# Editing a nanobody interface with ribosomal protein bS6

A site that places exposed hydrophobic side chains beside charged ones poses a mixed chemical problem: a binder must cover the nonpolar surface without leaving nearby charges stripped of water and unpaired. Here, a 119-residue nanobody was edited against such a site on small ribosomal subunit protein bS6 from Candidatus Acidulodesulfobacterales. Nothing was measured, and all structures and effects on binding were predictions from a model.

Target sequence: MTKGGILKNNIFSDINHNFPRKYETVIIINPDLDDSQYNQFIEKIKGIIVKENAEIISISDWGLRKLSYEIKKISKGRYVVIHFLAKSNVVAELERNLRNIEDCLRYQTVLFTNDLESSKEEAVNV

Starting binder sequence: QVQLVESGGGLVQAGGSLRLSCAASGITVSRYDMGWYRQAPGKERELVAGIYSGVDHTYYADSVKGRFTISRDNAKNTVYLQMNSLKPEDTAVYYCAAFENGPDRKSYWGQGTQVTVSS

This is the structural model for those sequences.
Amino acid sequence: MTKGGILKNNIFSDINHNFPRKYETVIIINPDLDDSQYNQFIEKIKGIIVKENAEIISISDWGLRKLSYEIKKISKGRYVVIHFLAKSNVVAELERNLRNIEDCLRYQTVLFTNDLESSKEEAVNV
Amino acid sequence: QVQLVESGGGLVQAGGSLRLSCAASGITVSRYDMGWYRQAPGKERELVAGIYSGVDHTYYADSVKGRFTISRDNAKNTVYLQMNSLKPEDTAVYYCAAFENGPDRKSYWGQGTQVTVSS
Repeated sequence: MTKGGILKNNIFSDINHNFPRKYETVIIINPDLDDSQYNQFIEKIKGIIVKENAEIISISDWGLRKLSYEIKKISKGRYVVIHFLAKSNVVAELERNLRNIEDCLRYQTVLFTNDLESSKEEAVNV
Repeated sequence: QVQLVESGGGLVQAGGSLRLSCAASGITVSRYDMGWYRQAPGKERELVAGIYSGVDHTYYADSVKGRFTISRDNAKNTVYLQMNSLKPEDTAVYYCAAFENGPDRKSYWGQGTQVTVSS
């Protein structure tokens, strides 16, 4: 039936289980944190990811950026982008924790489908 | 048409080494997440090792960490599995797989190569 490199396993959830995938989480952080508070925030996020047996590829600080609309009456935020390898259950756990952190104004996690080098170039052009 | 062709299997004594090769056509291996899976008689197919597109990271099952190494040769469009310190429990058919990065994670599979480790 399937021959020569095309074998689609029809157990959808099972095909992708156990092969950790690349994710990108963008976090918008309260701009009023000082360096110490910011570092504590970052270490907390790293701890959540590592606790779930995921692997951090990179953490990029994009700095302060103006928001397209206010969040909690804040018009700027500090953007951090985290790339990590994880099984899908880790995303739900990470976002559950992020929702409960007051200094986390917004978060979004997507599958990371681009090369890291391409993503850096793409981010500059947006 | 995507094709993945495994080679390098065979019979080896416990403690020995083998190097499996997965030659790909119809895809560029550097653009796919590539994995080696194995299936022993009466057991489910399990992920053994993975190598990712776009990042410099690999994955290993706990049962093979420190003994197996996955690698990629982009010029030959080939993925390898170096298997050292082989044990009888490593006996299985080994399959090469390629995964698209999209949300549906379409997969391509080879026909497999038999590895038999004698005691």

Residues were numbered sequentially along each chain, not by an antibody scheme. At each step, a script applied edits to the current lead, the best design up to that point.

## CDR loops around target Arg21 and Lys22

Step 1 made G102T in CDR3, where binder Gly102 had hydrogen-bonded through its backbone to target Arg21. The edit left the predicted hold tighter than that of the starting design and was carried forward. Thr102 kept the bond. As the pose shifted, binder Pro103 replaced Asn101 as a backbone partner of target Arg21 and met target Leu111, while binder Arg105 bonded to the backbone of target Phe19. Threonine, being less flexible than glycine, may have favored this loop arrangement.

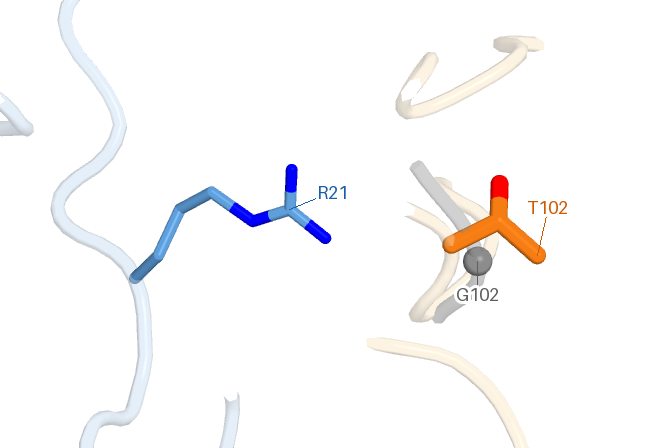
G102T beside target Arg21, with the old side chain in gray, the new one in orange and target residues in blue. Here and below, any dashes link polar atoms that lie close in one sampled model; a bond that most other predictions lack is treated as absent in the text.

Step 2 made D33N in CDR1. Binder Asp33 had rested against target Phe19 and formed a salt bridge with target Lys22. The variant was predicted to bind far less tightly than the current lead, and no reliable pose emerged. Because asparagine preserves the size of aspartate but not its charge, loss of the salt bridge was the likely cause.

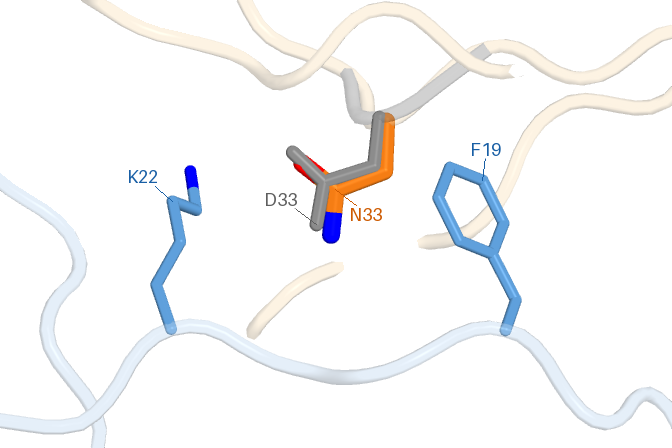
D33N laid onto the earlier pose, with target Phe19 and Lys22.

Step 3 combined N101D+R105H. Binder Asn101 had only grazed target Arg21, Lys22 and Thr113. Binder Arg105 had bonded to the target backbone at Phe19 and Pro20 and lain against Phe19 and the like-charged Arg21. The pair made computed binding stronger and was retained. In a shifted pose, Asp101 formed a salt bridge with target Lys22, contacted Thr113 and Asn114, and bonded to the Asn114 backbone. His105 still touched target Phe19 and Arg21. The added ion pair and reduced repulsion could each have outweighed the lost hydrogen bonds.

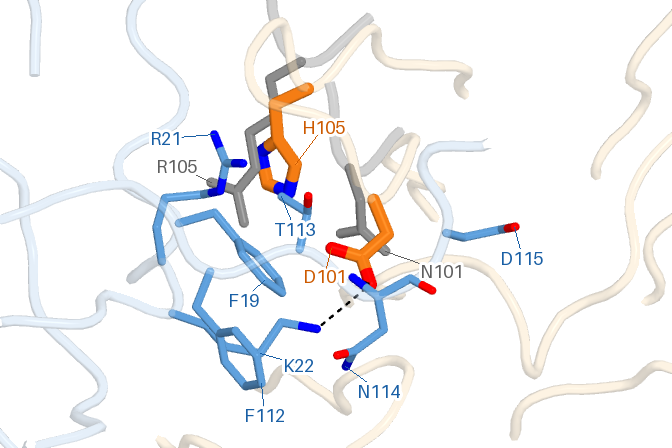
N101D+R105H near target Phe19, Arg21, Lys22, Thr113 and Asn114, with the old binder laid onto the new pose.

## The surface around target Phe19 and the adjoining CDR3 edge

Step 4 introduced Y52L+T102W. In CDR2, binder Tyr52 had contacted target Phe19, Pro20, Lys22 and Leu85 and bonded to the Pro20 backbone. Binder Thr102 had bonded to target Arg21 and touched Leu116. Once edited, the binder was expected to grip far more loosely than the current lead. Its placement was uncertain, and either the missing tyrosine ring or the bulky tryptophan could have been responsible.

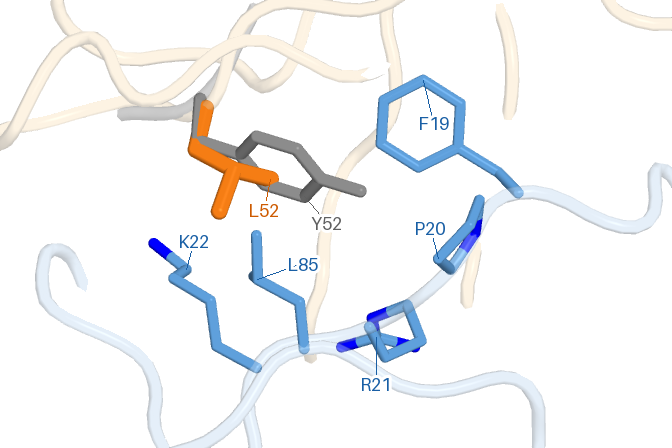
Y52L laid onto the earlier pose, with target Phe19, Pro20, Arg21, Lys22 and Leu85.

Step 5 made R31S+F99L. Binder Arg31 had no persistent target contact, whereas Phe99 had leaned on target His17 and Phe19. The net prediction was poorer binding. The pose moved, Leu99 kept only target Phe19, and binder Tyr108 met target Phe12. Reduced aromatic coverage was a plausible cause, although the edits were not separated.

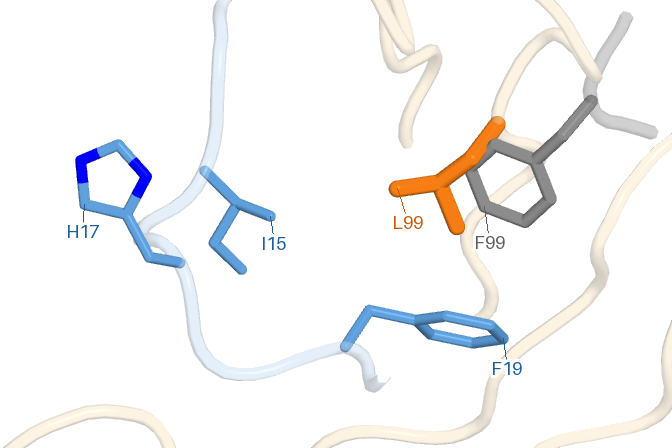
F99L with target Ile15, His17 and Phe19.

Step 6 paired T102G+H105L, replacing a binder threonine that met target Arg21 and Leu116 and a histidine that met target Phe19 and Arg21. The edits rendered the modelled binder less potent at binding. In the altered pose, Gly102 only brushed the target and Leu105 kept only target Arg21. The binder also lost its Asp101 salt bridge and Pro103 backbone bond, suggesting a less well-organized CDR3.

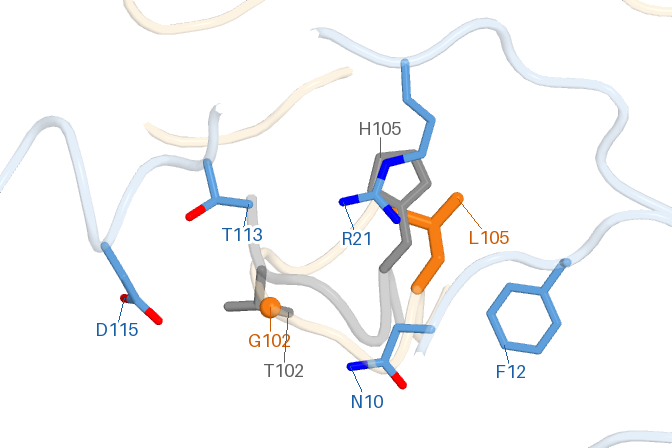
T102G+H105L near target Asn10, Phe12, Arg21, Thr113 and Asp115, with the old binder laid onto the new pose.

Step 7 made G35L in CDR1, where binder Gly35 had scarcely reached target Phe19. The predicted hold was left far looser than that of the current lead. Leu35 did contact that ring, but the pose shifted, binder Asp33 lost its own contact with it, and framework Tyr37 lost a hydrogen bond to the target His17 backbone. The added side chain probably took up space that the ring needed.

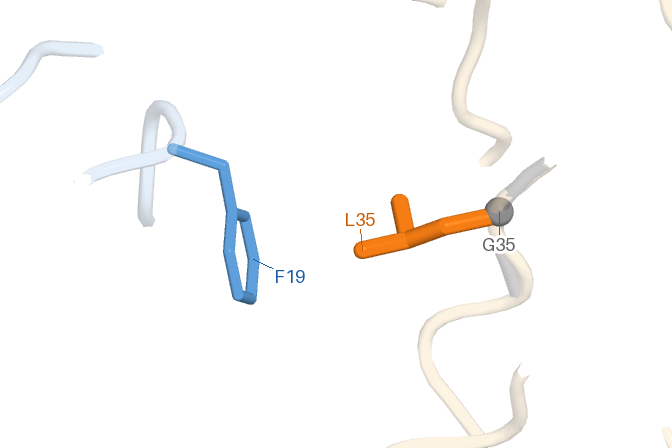
G35L beside target Phe19, with the old binder laid onto the new pose.

Step 8 tried G35I at the same glycine, on the fringe of target Phe19. The computed complex was much less tight than that of the current lead. Ile35 touched the ring, yet the same binder Asp33 and Tyr37 interactions disappeared, along with the Pro103 backbone bond. Similar losses from two differently branched side chains pointed to crowding.

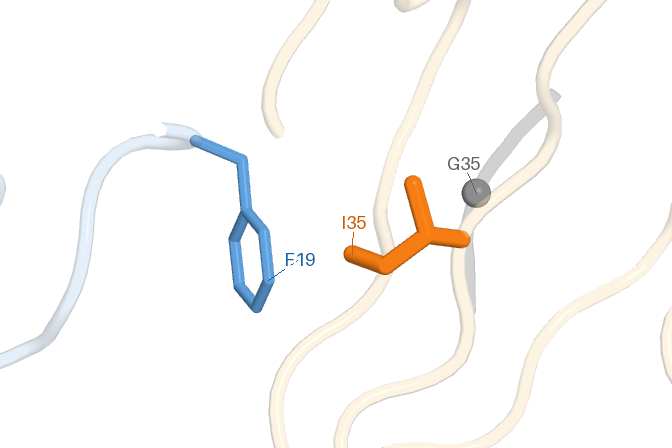
G35I beside target Phe19.

## Contacts along target Phe19 to Lys22

Step 9 combined D33H+S53D. Binder Asp33 had engaged target Phe19 and Lys22, and the backbone of binder Ser53 had bonded to that lysine. The pair made predicted binding far weaker, with no dependable pose. An acid at position 53 apparently could not stand in for the one removed, and may have carried its own cost.

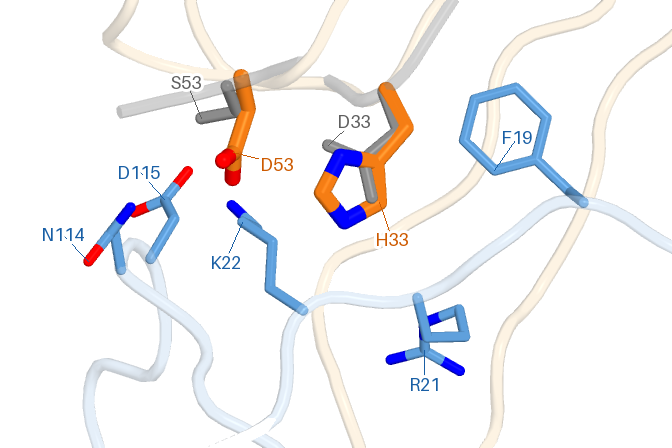
D33H+S53D laid onto the earlier pose, with target Phe19, Arg21, Lys22, Asn114 and Asp115.

Step 10 made Y52G+Y59F. Both binder tyrosines had lain against target Pro20, and Tyr52 had also reached target Phe19, Lys22 and Leu85. With these edits, the expected grip was far looser than that of the current lead. New contacts could not be assigned. Removing an entire ring seemed more disruptive than removing a hydroxyl, but neither edit was tested alone.

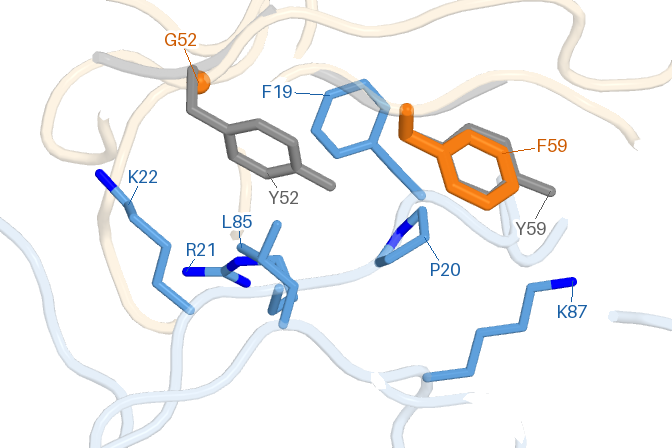
Y52G+Y59F laid onto the earlier pose, with target residues including Phe19, Pro20, Lys22 and Leu85.

Step 11 introduced D33K+T102K at the binder's salt bridge to target Lys22 and its backbone bond to target Arg21, respectively. The computed result was much poorer binding, without a trustworthy pose. Both edits brought positive charge toward a basic patch, so repulsion probably compounded the loss of the aspartate.

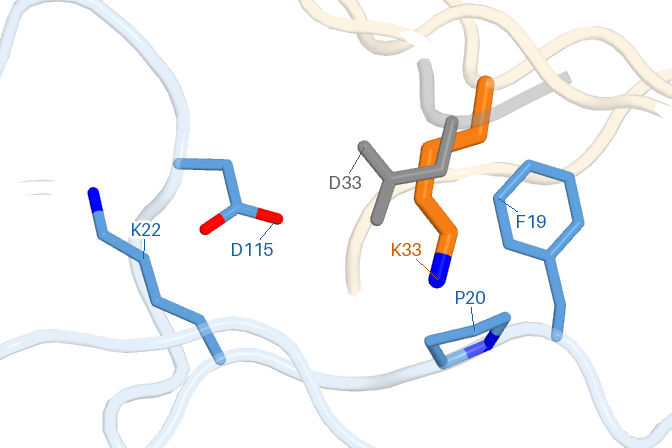
D33K with target Phe19, Pro20, Lys22 and Asp115.

Step 12 made T102F+P103G. Both original binder residues had bonded through their backbones to target Arg21, and the threonine had also touched target Leu116. The edits rendered the binder far less able to bind in the model, and its position was unresolved. A bulky ring beside a newly flexible glycine may have disturbed the loop that presented those backbone groups.

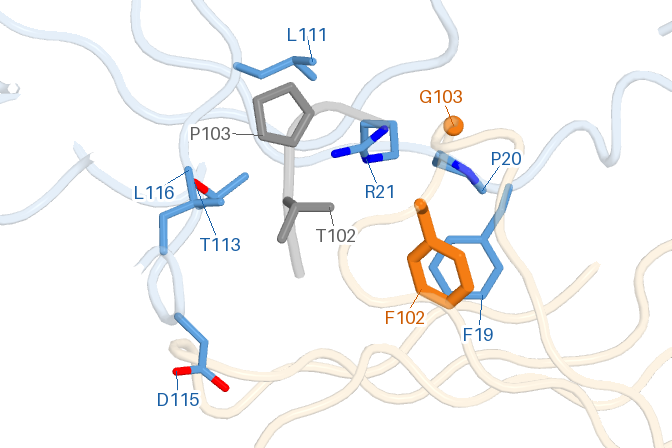
T102F+P103G laid onto the earlier pose, with target residues including Arg21, Leu111, Thr113 and Leu116.

Step 13 combined S53T+P103R. Binder Ser53 and Pro103 had made backbone hydrogen bonds to target Lys22 and Arg21, respectively. The pair left the predicted hold tighter than that of the current lead and was carried forward. Both bonds survived, and Arg103 added contact with target Leu111. In the shifted pose, binder Val55 reached target Phe112, and binder His57 exchanged packing against target Glu55 for a hydrogen bond. The long aliphatic stem of arginine may have suited the leucine surface, although Thr53 could also have contributed.

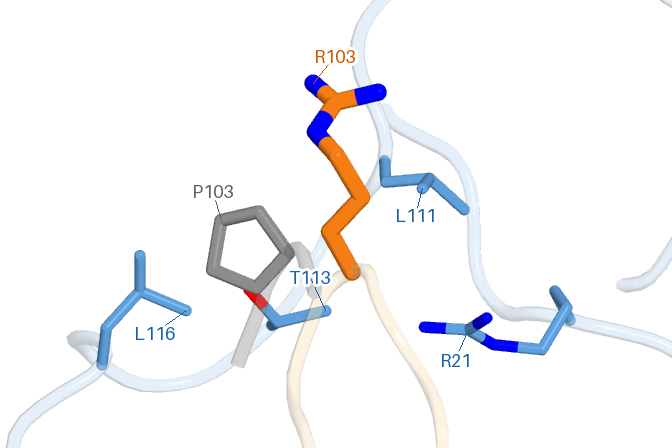
P103R with target Arg21, Leu111, Thr113 and Leu116.

## The CDR3 rim and the aromatic center

Step 14 made R31G+D104E at two binder positions without lasting target contacts. The variant was predicted to bind about as tightly as the current lead and was not adopted. Gly31 remained unengaged, while Glu104 approached the like-charged target Asp115. Both positions seemed peripheral.

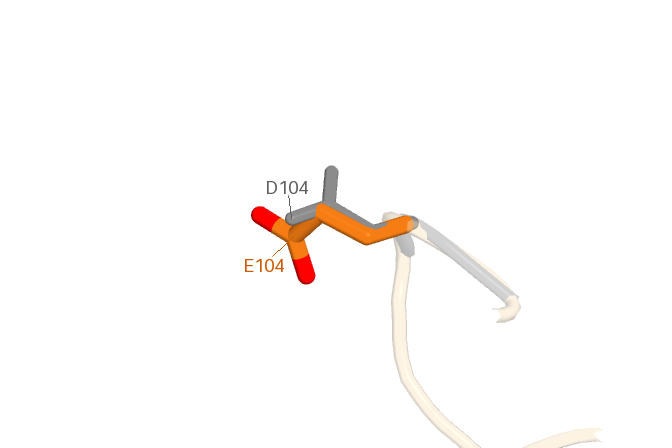
D104E, with the old binder laid onto the new pose and no target residue near enough to be drawn.

Step 15 paired G35R+R103K. Binder Gly35 had skimmed target Phe19, while binder Arg103 had engaged target Arg21 and Leu111. The edits made modelled binding far weaker and gave no reliable pose. Lysine preserved the charge at position 103, so crowding at position 35, as inferred for leucine and isoleucine, was the likelier explanation.

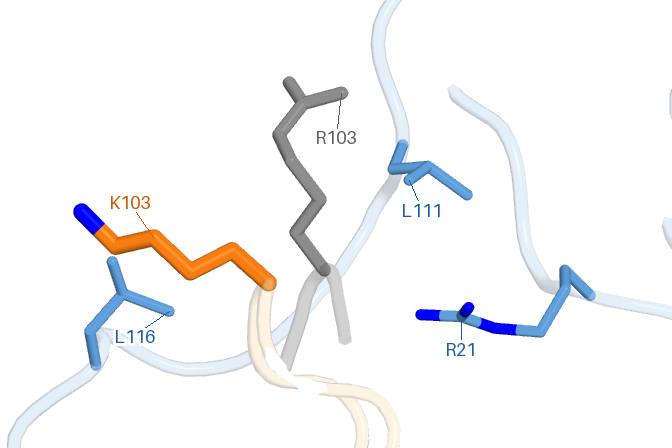
R103K laid onto the earlier pose, with target Arg21, Leu111 and Leu116.

Step 16 made S107L, where binder Ser107 had only brushed target His17. Once edited, the binder was expected to grip about as tightly as the current lead, which stayed in place. Leu107 settled against that histidine, and binder Asp101 and His105 gained hydrogen bonds to target Asn114 and Arg21, respectively. The added contacts did not explain the unchanged outcome.

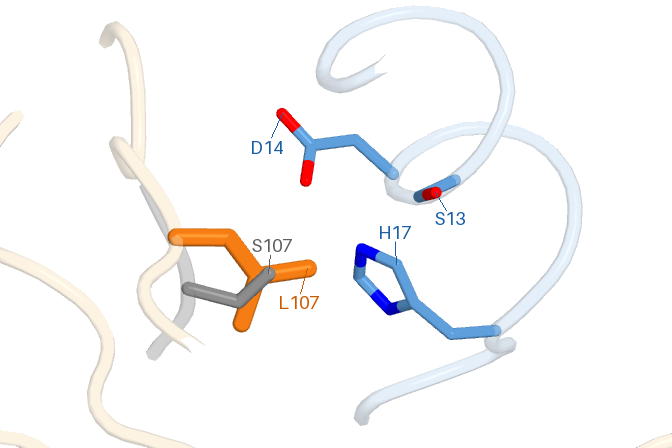
S107L with target Ser13, Asp14 and His17.

Step 17 made Y52M, replacing the binder ring that spanned target Phe19, Pro20, Lys22 and Leu85. The prediction was much poorer binding. Met52 kept the hydrophobic partners but lost target Lys22 and the bond to the Pro20 backbone. The pose shifted, and binder Tyr37 came off target Phe19. A flexible nonpolar chain apparently could not replace a rigid ring bearing a hydroxyl.

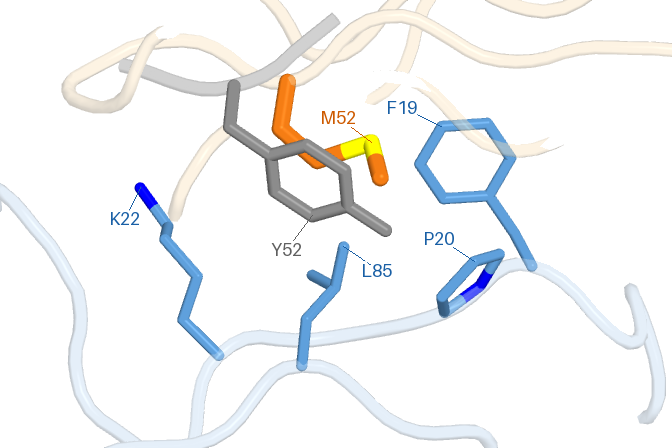
Y52M with target Phe19, Pro20, Lys22 and Leu85.

Step 18 combined Y52K+H105F, altering that same tyrosine and the binder histidine that lay against target Phe19 and Arg21. The edits rendered the binder far less potent in computed binding, with no credible pose. Lysine may have been repelled by target Lys22 in addition to lacking the ring, while the contribution of Phe105 remained unknown.

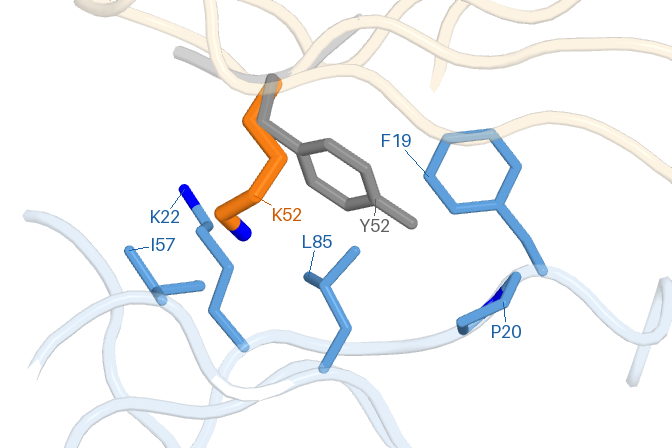
Y52K laid onto the earlier pose, with target Phe19, Pro20, Lys22, Ile57 and Leu85.

## The interface as a whole

The best design emerged from step 13 and carried S53T+N101D+G102T+P103R+R105H. It was predicted to bind far better than the starting nanobody, and its interface was modelled with confidence.

Final binder sequence: QVQLVESGGGLVQAGGSLRLSCAASGITVSRYDMGWYRQAPGKERELVAGIYTGVDHTYYADSVKGRFTISRDNAKNTVYLQMNSLKPEDTAVYYCAAFEDTRDHKSYWGQGTQVTVSS

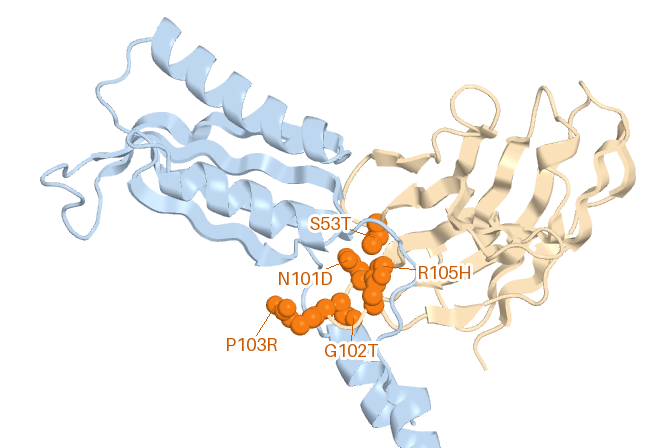
The whole final complex, with the target in pale blue, the binder in pale orange and side chains that differed from the start as orange spheres.

The predictions favored a largely aromatic enclosure for target Phe19 and Pro20, built from binder Tyr37, Leu47, Tyr52, Tyr59 and Phe99, with Gly35 leaving room. Tyrosine at position 52 supplied both broad packing and a hydrogen bond. The favored designs met target Lys22 with acids at binder positions 33 and 101, and target Arg21 with the backbone at positions 102 and 103. Threonine was preferred to glycine at 102, whereas binder Thr53, Asp101, Arg103 and His105 were supported only as members of paired edits.

The predictions argued against filling binder position 35, removing the acid at 33 or replacing Tyr52. Large residues at 102 also fared poorly, though always alongside another edit. Extra contact at the rim brought no clear predicted gain, so the modelled preference was for keeping the space around target Phe19 and complementing the basic residues beside it.